# Side-chain changes in a minibinder against an Arcobacteraceae sensor histidine kinase

The target is a sensor histidine kinase from Arcobacteraceae, or possibly one domain of it.

Target sequence: MKYRNELINNQILQSKIKALENELNPHFLFNALNSISELIYLNQKKAEKATLDLSKFLRNAINKESLVSINTEIKMVKTYLEIENIRFDNNIVLNIHPLVKEDSIKIPKFSIQLLVENAIKHGYKGNKLQIDIKIEKEKIEVTNNGKTIERIVFGTGLTNLQERLFLLNVGKLDYKTYKDKMSFIIYLKGK

Starting binder sequence: MSKEDKYILKVIRSLRTMKFQLEELVYEVKKSGSDSSSENLIEALEEIIELLEILEEKFRGLLN

Backbone model:
């Protein structure tokens, strides 16, 4: 039974990883392209920068690897937010703590970005939104100020991330709600 | 056809739509401008078109 379960899990893992890696965020791409299109008529220099940033984002998204370094993911998140802030009028503020000197920890591609996207979805109310990314040896925590929700129902993106973390044996996803903030946490398995 | 195949095909159609929209945008920028800023923007837009083509091919490979 153990050997048969390992074969089934490997086949499920291959299929799930392939399907999950194909979840490029088409919604983000569509919104980014619409923002660039509007910027061309309003501020062509900003349009050029946003276009170059989207190019960089897409090159990273095309990367074959299912696991990426945290530094790579953080660069992608920064690029993502620079583009999103076009339509949010720079109301999303990102803070990252602490800086990792050696980047040996690998996580599924888009892990932190999905948490940031979720923080914007649930936390943004037209006022400035603060998003804090805390990177520790045993966990990655994405915290936003704003509305707290007593119960979170994972949508497709968070469910996909939870499955990828499990299938790739990286860790697990959890969340905490407070009176004035919300945290999504990736608990990393030991090295 | 699996649920995953239906999703992949939907993404491919979206990528093709985005590419078409970018091609029209390149045409409009070329028609209205000729300075170095317009040239840089056109080059960046064309790079995105190429990356969208690569992405479409990757998704098509998964239908196999």
């Amino acid at each position: 039974m153990k050997y048969r379960n390992e074969l089934i899990n490997n086949q499920i893992l291959q299929s799930k990883i392939k399907a999950l890696e194909n979840e490029l965020n088409p919604h983000f791409l569509f919104n980014a392209l619409n923002s660039i299109s509007e910027l061309i008529y309003l501020n062509q220099k900003k349009a050029e920068k946003a276009t170059l940033d989207l190019s960089k984002f897409l090159r990273n998204a095309i990367n074959k690897e299912s696991l990426v370094s945290i530094n790579t993911e953080i660069k992608m998140v920064k690029t993502y937010l620079e583009i999103e802030n076009i339509r949010f009028d720079n109301n999303i503020v990102l803070n990252i703590h602490p800086l990792v000197k050696e980047d040996s920890i690998k996580i599924p591609k888009f892990s932190i970005q999905l948490l940031v996207e979720n923080a914007i979805k649930h936390g943004y109310k037209g006022n400035k939104l603060q998003i804090d990314i805390k990177i520790e040896k045993e966990k990655i925590e994405v915290t936003n100020n704003g509305k707290t929700i007593e119960r979170i129902v994972f949508g497709t993106g968070l469910t996909n991330l939870q499955e990828r973390l499990f299938l790739l044996n990286v860790g697990k996803l959890d969340y905490k709600t407070y009176k004035d903030k919300m945290s999504f946490i990736i608990y990393l398995k030991g090295k | 056809m699996s649920k995953e195949d239906k999703y992949i095909l939907k993404v491919i159609r979206s990528l093709r739509t985005m590419k078409f929209q970018l091609e029209e945008l390149v045409y409009e920028v070329k028609k209205s401008g000729s300075d170095s800023s317009s040239e840089n923007l056109i080059e960046a837009l064309e790079e995105i078109i190429e990356l969208l083509e690569i992405l479409e091919e990757k998704f098509r490979g998964l239908l196999n």

All structures and binding outcomes described here come from computation, and none has been measured.

## Design 1: Ser37Gln/Lys58Gln

Ser37Gln/Lys58Gln is predicted to bind more tightly than the starting binder and becomes the parent sequence. Both changes lie on helix 2. Ser37 only grazes target Gln44 and Glu48, whereas the longer Gln37 rests against Gln44. Gln58 turns a marginal contact with target Ile62 into a hydrogen bond to its backbone, and packs against Ile62 and Lys64. Either change could account for the gain, which comes although binder Asn40 loses its hydrogen bond to target Glu48.

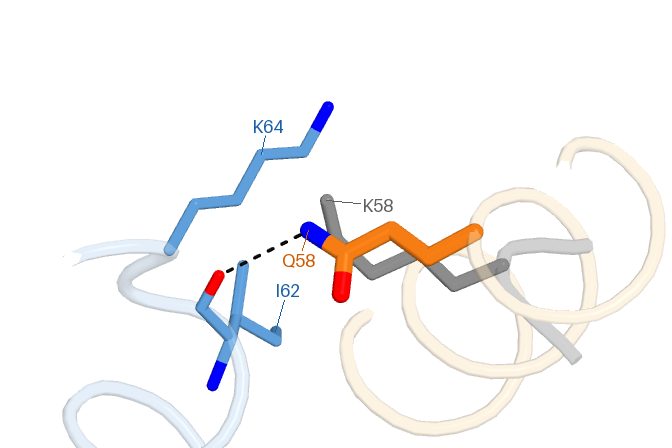
Lys58Gln, with the old side chain in gray, the new one in orange, and target Ile62 and Lys64 in blue. Throughout, dashed lines are the polar contacts of just the one model drawn; some don't hold up in repeat predictions, and the text doesn't count them.

## Design 2: Tyr7His/Asn40Arg

Tyr7His/Asn40Arg comes out ahead in the prediction, and both changes are carried forward. On helix 1, Tyr7 leans on target Glu21, while His7 has no lasting partner. On helix 2, Arg40 forms a salt bridge with target Glu48, which Asn40 scarcely reaches in the parent sequence. This charge pairing is the likelier cause, although it is not tested alone.

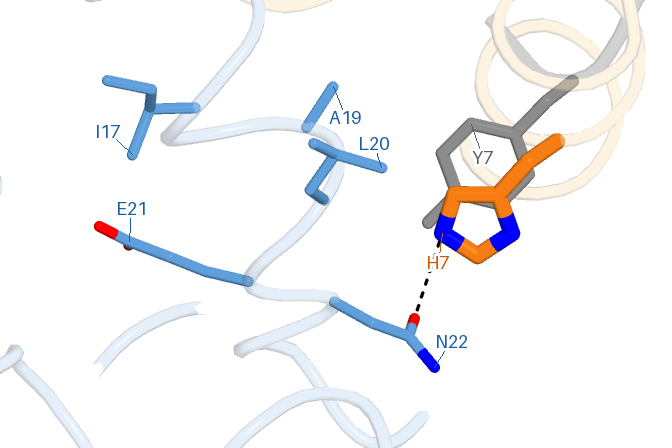
Tyr7His beside target Ile17, Ala19, Leu20, Glu21 and Asn22.

## Design 3: Lys6Arg/Ser38Gln

Lys6Arg/Ser38Gln is predicted to bind more weakly, so the parent sequence stands. Neither lysine nor arginine at position 6 of helix 1 engages the target steadily, and position 38 of helix 2 only brushes target Gln44 before and after. The contacts do not explain the loss.

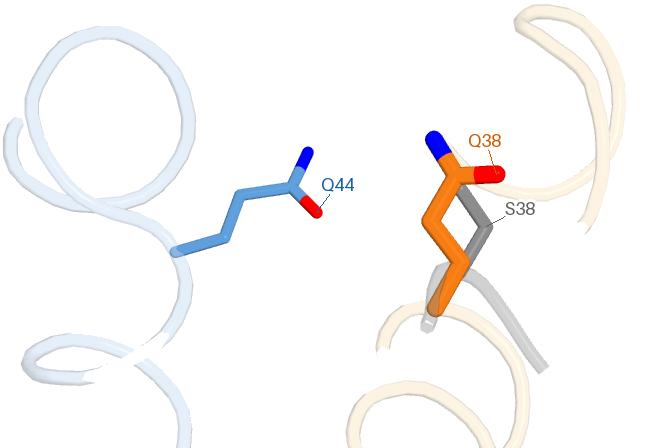
Ser38Gln next to target Gln44.

## Design 4: Thr17Ile/Ala44Tyr

Thr17Ile/Ala44Tyr is predicted to destabilize the complex severely and is discarded. On helix 1, Ile17 meets target Phe30 as threonine does. On helix 2, Ala44 sits against target Thr51 and Leu52; tyrosine keeps these neighbours and adds Glu48, while binder Leu51 loses target Arg59. A large ring in a space suited to a methyl group may push the helices apart.

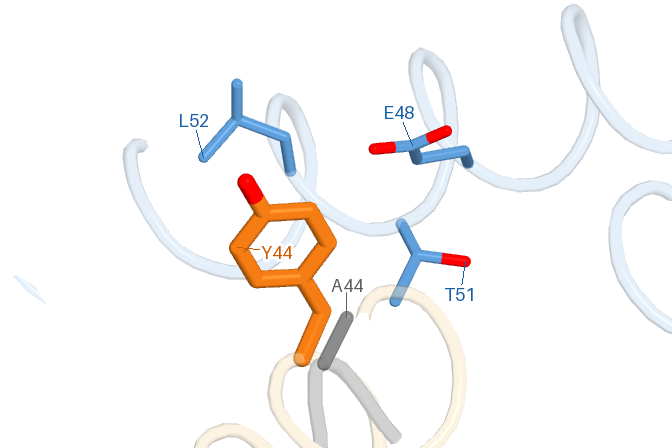
Ala44Tyr with target Glu48, Thr51 and Leu52.

## Design 5: His7Tyr/Ser14Asn

His7Tyr/Ser14Asn is predicted to be harmless but offers no advantage, and is not kept. On helix 1, the restored Tyr7 skims target Asn22, and Asn14 lies against target Phe30 as serine does. Binder Gln37 and Leu41 gain contacts with target Glu48 to no evident effect. The result suggests that histidine at position 7 matters little.

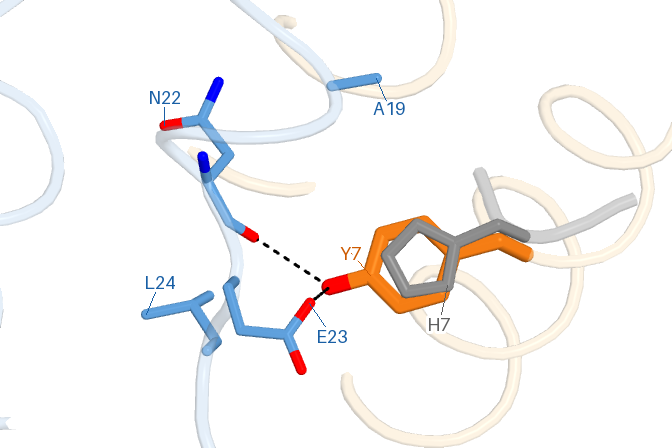
His7Tyr near target Ala19, Asn22, Glu23 and Leu24.

## Design 6: Glu4His/Leu62Ala

With Glu4His/Leu62Ala, the binder is much less likely to bind, by the model, and both changes are dropped. His4 reaches target Ile17, where Glu4 has no stable contact, and binder Ser38 gains a hydrogen bond to target Gln44. Binder position 62 has no steady partner as leucine or alanine. These contacts leave the loss unexplained, although trimming Leu62 might loosen the binder's own helix packing.

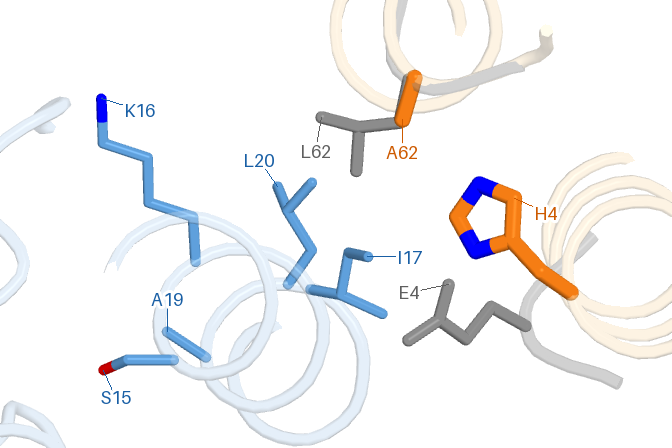
Glu4His/Leu62Ala with target Ser15, Lys16, Ile17, Ala19 and Leu20.

## Design 7: Leu52Phe/Phe59Tyr

Leu52Phe/Phe59Tyr is predicted to stabilize the complex, and both helix 2 changes enter the parent sequence. Phe52 retains leucine's contact with target Leu58. Phe59 rests on target Leu24, whereas Tyr59 lies against Asn22 and hydrogen-bonds to the backbone of Asn22 and Leu24. Loops often leave backbone groups free, so the added hydroxyl plausibly suits this one.

Elsewhere, binder Gln37 gains hydrogen bonds to target Gln44 and Glu48, Ser38 bonds to target Gln44, and Met18 loses target Pro26. The contributions of the two changes cannot be separated.

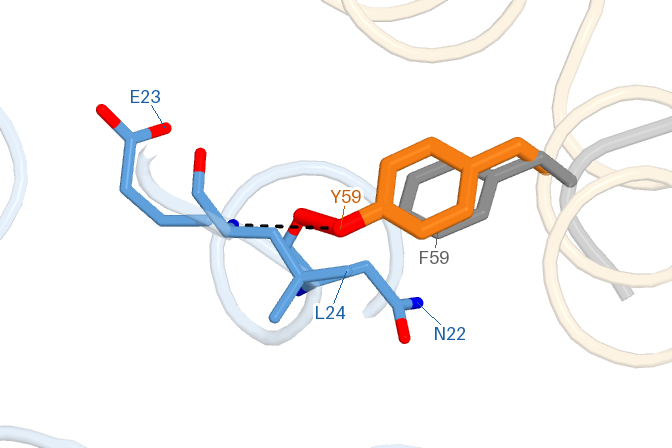
Phe59Tyr beside target Asn22, Glu23 and Leu24.

## Design 8: Glu28Asp/Ile54Val

Glu28Asp/Ile54Val comes out about level in the prediction, leaving the parent sequence in place. Each change shortens a side chain but preserves its character. Asp28 on helix 1 remains at the fringe of target Tyr41, and Val54 on helix 2 still meets target Ile62.

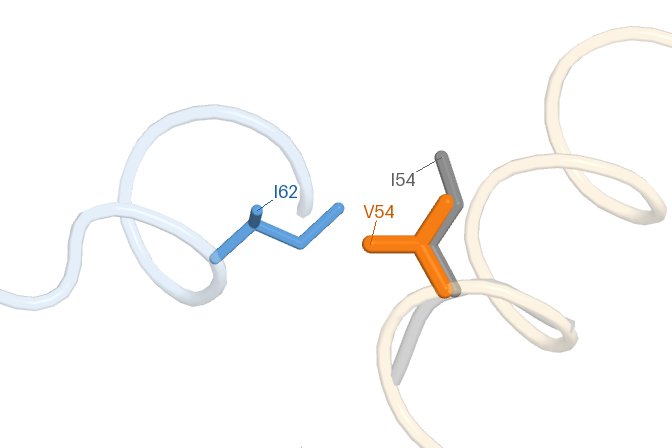
Ile54Val with target Ile62.

## Design 9: Leu45Phe/Leu51Val

Leu45Phe/Leu51Val is predicted to be very harmful and is set aside. On helix 2, Phe45 adds target Ile36 and Ile40 to leucine's contact with Thr51. Leu51 spans target Ser55, Leu58, Arg59 and Ile62, but valine reaches only Leu58 and Arg59. Binder Gln37 also loses its bond to the target Gln44 backbone. Crowding by the ring, lost coverage by valine, or both may be responsible.

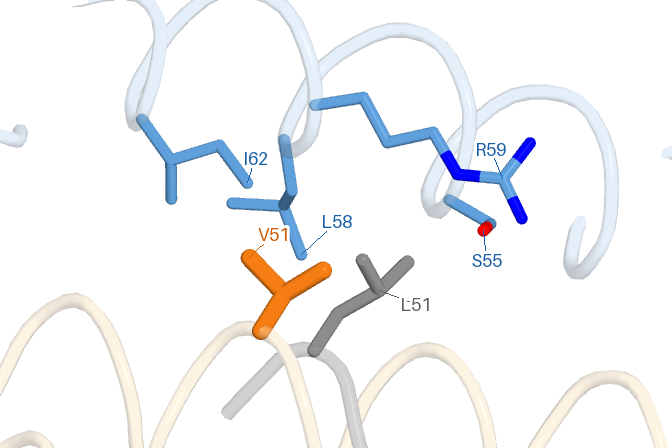
Leu51Val among target Ser55, Leu58, Arg59 and Ile62.

## Design 10: Gln37Phe/Leu45Met

Gln37Phe/Leu45Met is predicted to bind about as tightly as the parent sequence, which is retained. Phe37 stays against target Gln44 but cannot make glutamine's hydrogen bonds, and Met45 has only a glancing contact with target Thr51. Binder Leu41 shifts onto that threonine and binder Glu47 bonds to target Ser55, perhaps compensating.

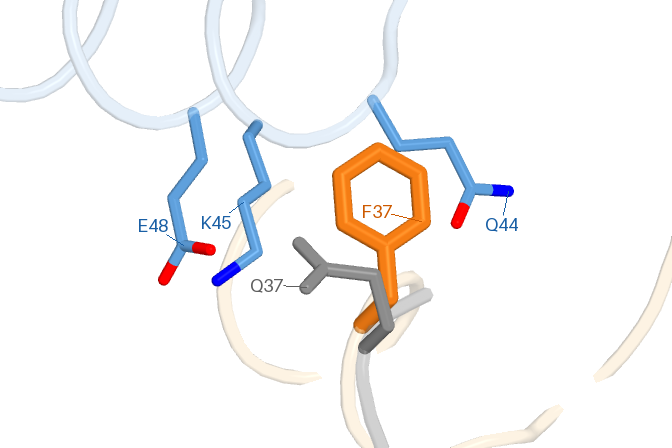
Gln37Phe near target Gln44, Lys45 and Glu48.

## Design 11: Leu41Ile/Leu55Gly

In the prediction, Leu41Ile/Leu55Gly comes out behind and is not carried forward. Leu41 contacts target Ile40, Gln44, Ala47 and Glu48, of which isoleucine keeps only Glu48. Leu55 covers target Leu24, Ala61 and Ile62, whereas glycine hardly reaches Leu24. Both changes thin the packing along helix 2, and glycine may also weaken the helix itself.

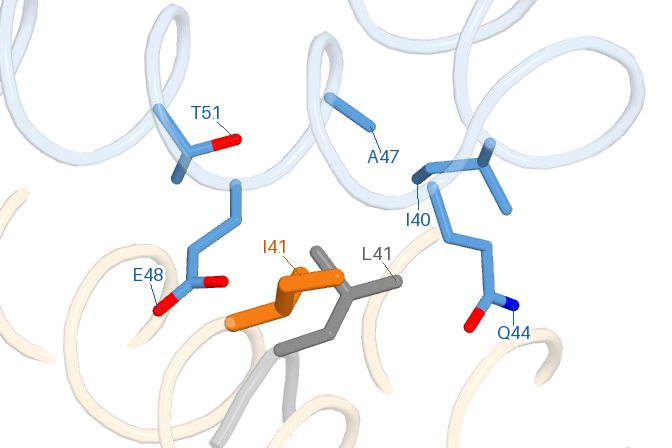
Leu41Ile with target Ile40, Gln44, Ala47, Glu48 and Thr51.

## Design 12: Leu22Met/Gln37His

Weaker binding is predicted for Leu22Met/Gln37His, so neither change is kept. Met22 on helix 1 preserves the contact with target Leu33. His37 still hydrogen-bonds to target Glu48 but moves from Gln44 to Lys45, and binder Leu41 loses target Gln44 and Glu48. The cost may lie in this rearrangement or in methionine's greater flexibility.

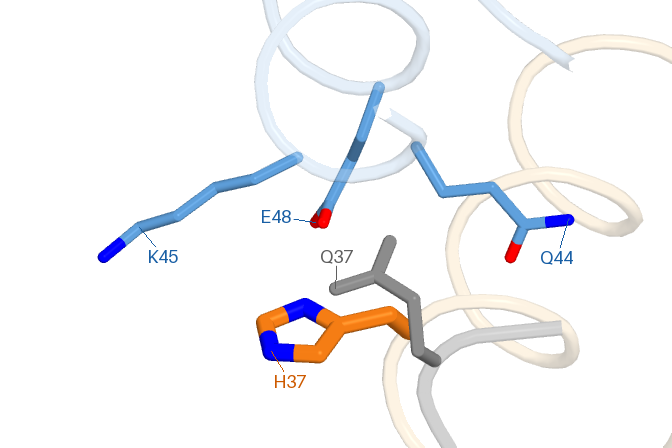
Gln37His beside target Gln44, Lys45 and Glu48.

## Design 13: Gln37Glu/Ile48Leu

Gln37Glu/Ile48Leu leaves predicted binding essentially unchanged, and the parent sequence stays. Glu37 remains against target Gln44, trading glutamine's hydrogen bonds for bonding to the target Lys45 backbone. In the middle of helix 2, Leu48 keeps target Thr51, Leu54 and Ser55 but loses Leu58. Both positions appear to tolerate a side chain of similar size.

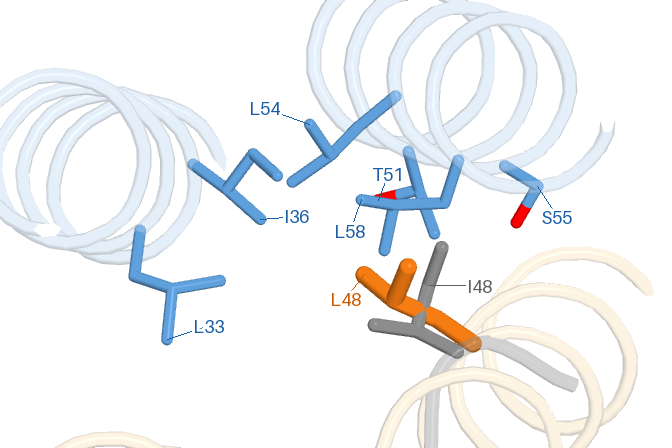
Ile48Leu among target Leu33, Ile36, Thr51, Leu54, Ser55 and Leu58.

## Design 14: Leu41Lys/Tyr59Phe

By the model, Leu41Lys/Tyr59Phe is far less likely to bind, and it is rejected. The binder cannot be placed reliably, so its new contacts are unknown. Lysine brings a charge to where leucine packs against target Ile40 and Ala47, and phenylalanine lacks the hydroxyl for bonding to the target loop. Earlier parent sequences dock with Phe59, which makes Lys41 the stronger suspect.

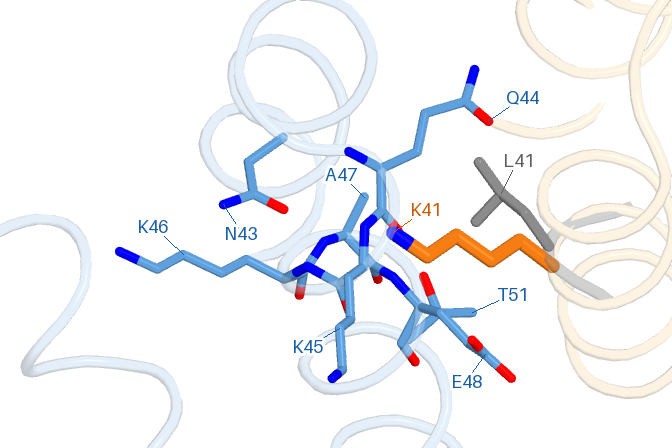
Leu41Lys laid onto the parent sequence's pose, with target Asn43 through Glu48 and Thr51.

## Design 15: Glu4Phe/Leu45Gln

Glu4Phe/Leu45Gln falls far behind in the prediction and is not adopted. In the parent sequence, Glu4 now touches target Ala19, and Leu45 rests on target Thr51. The variant has no trustworthy binding geometry to compare. Polar glutamine may be poorly suited to a probably buried site, though the ring at position 4 could also contribute.

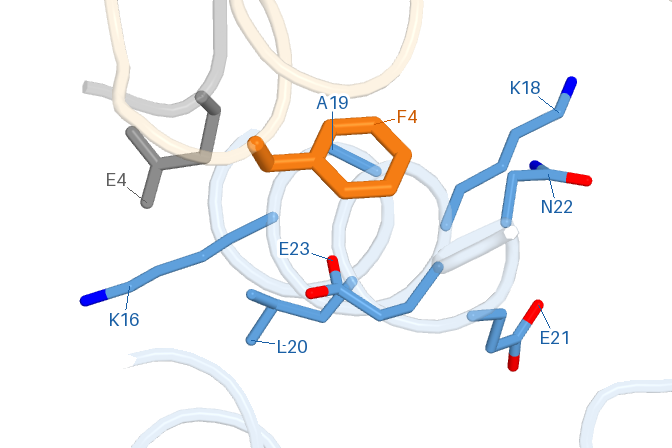
Glu4Phe superimposed on the parent sequence's pose, with target Lys16 and Lys18 through Glu23.

## Ser37Gln/Lys58Gln/Tyr7His/Asn40Arg/Leu52Phe/Phe59Tyr

Design 7, which carries these accumulated changes, is the best overall. It is predicted to bind much more tightly than the starting binder, and its interface is modelled with confidence.

Final sequence: MSKEDKHILKVIRSLRTMKFQLEELVYEVKKSGSDSQSERLIEALEEIIELFEILEEQYRGLLN

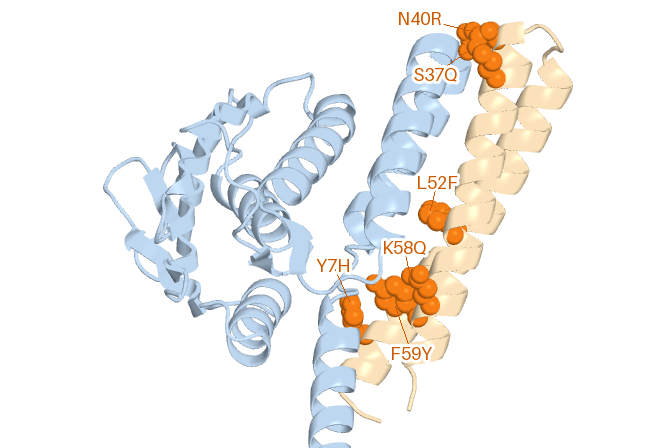
The final complex, with the target in pale blue, the binder in pale orange, and side chains that differ from the start as orange spheres.

The predictions favor a nonpolar core on both binder helices. On helix 1, Met18, Leu22, Leu25 and Val29 cover the target surface from Leu29 to Ile40. On helix 2, Leu41, Leu45, Ile48, Leu51, Phe52 and Leu55 follow the target from Ile40 to Ile62, with a small residue at binder position 44. Around this core they favor polar partners: Arg40 for target Glu48, Gln58 for the target Ile62 backbone, and Tyr59 for the target loop at Asn22 and Leu24. Binder positions 28, 37, 48 and 54 allow some variation.

Because the changes come in pairs, individual cautions remain inferences. The predictions argue against large rings at binder positions 44 and 45, charged or polar residues at 41 and 45, and smaller side chains at 51 and 55. Binder Glu4 and Leu62 also merit care, since every design that alters either is predicted to bind far more weakly.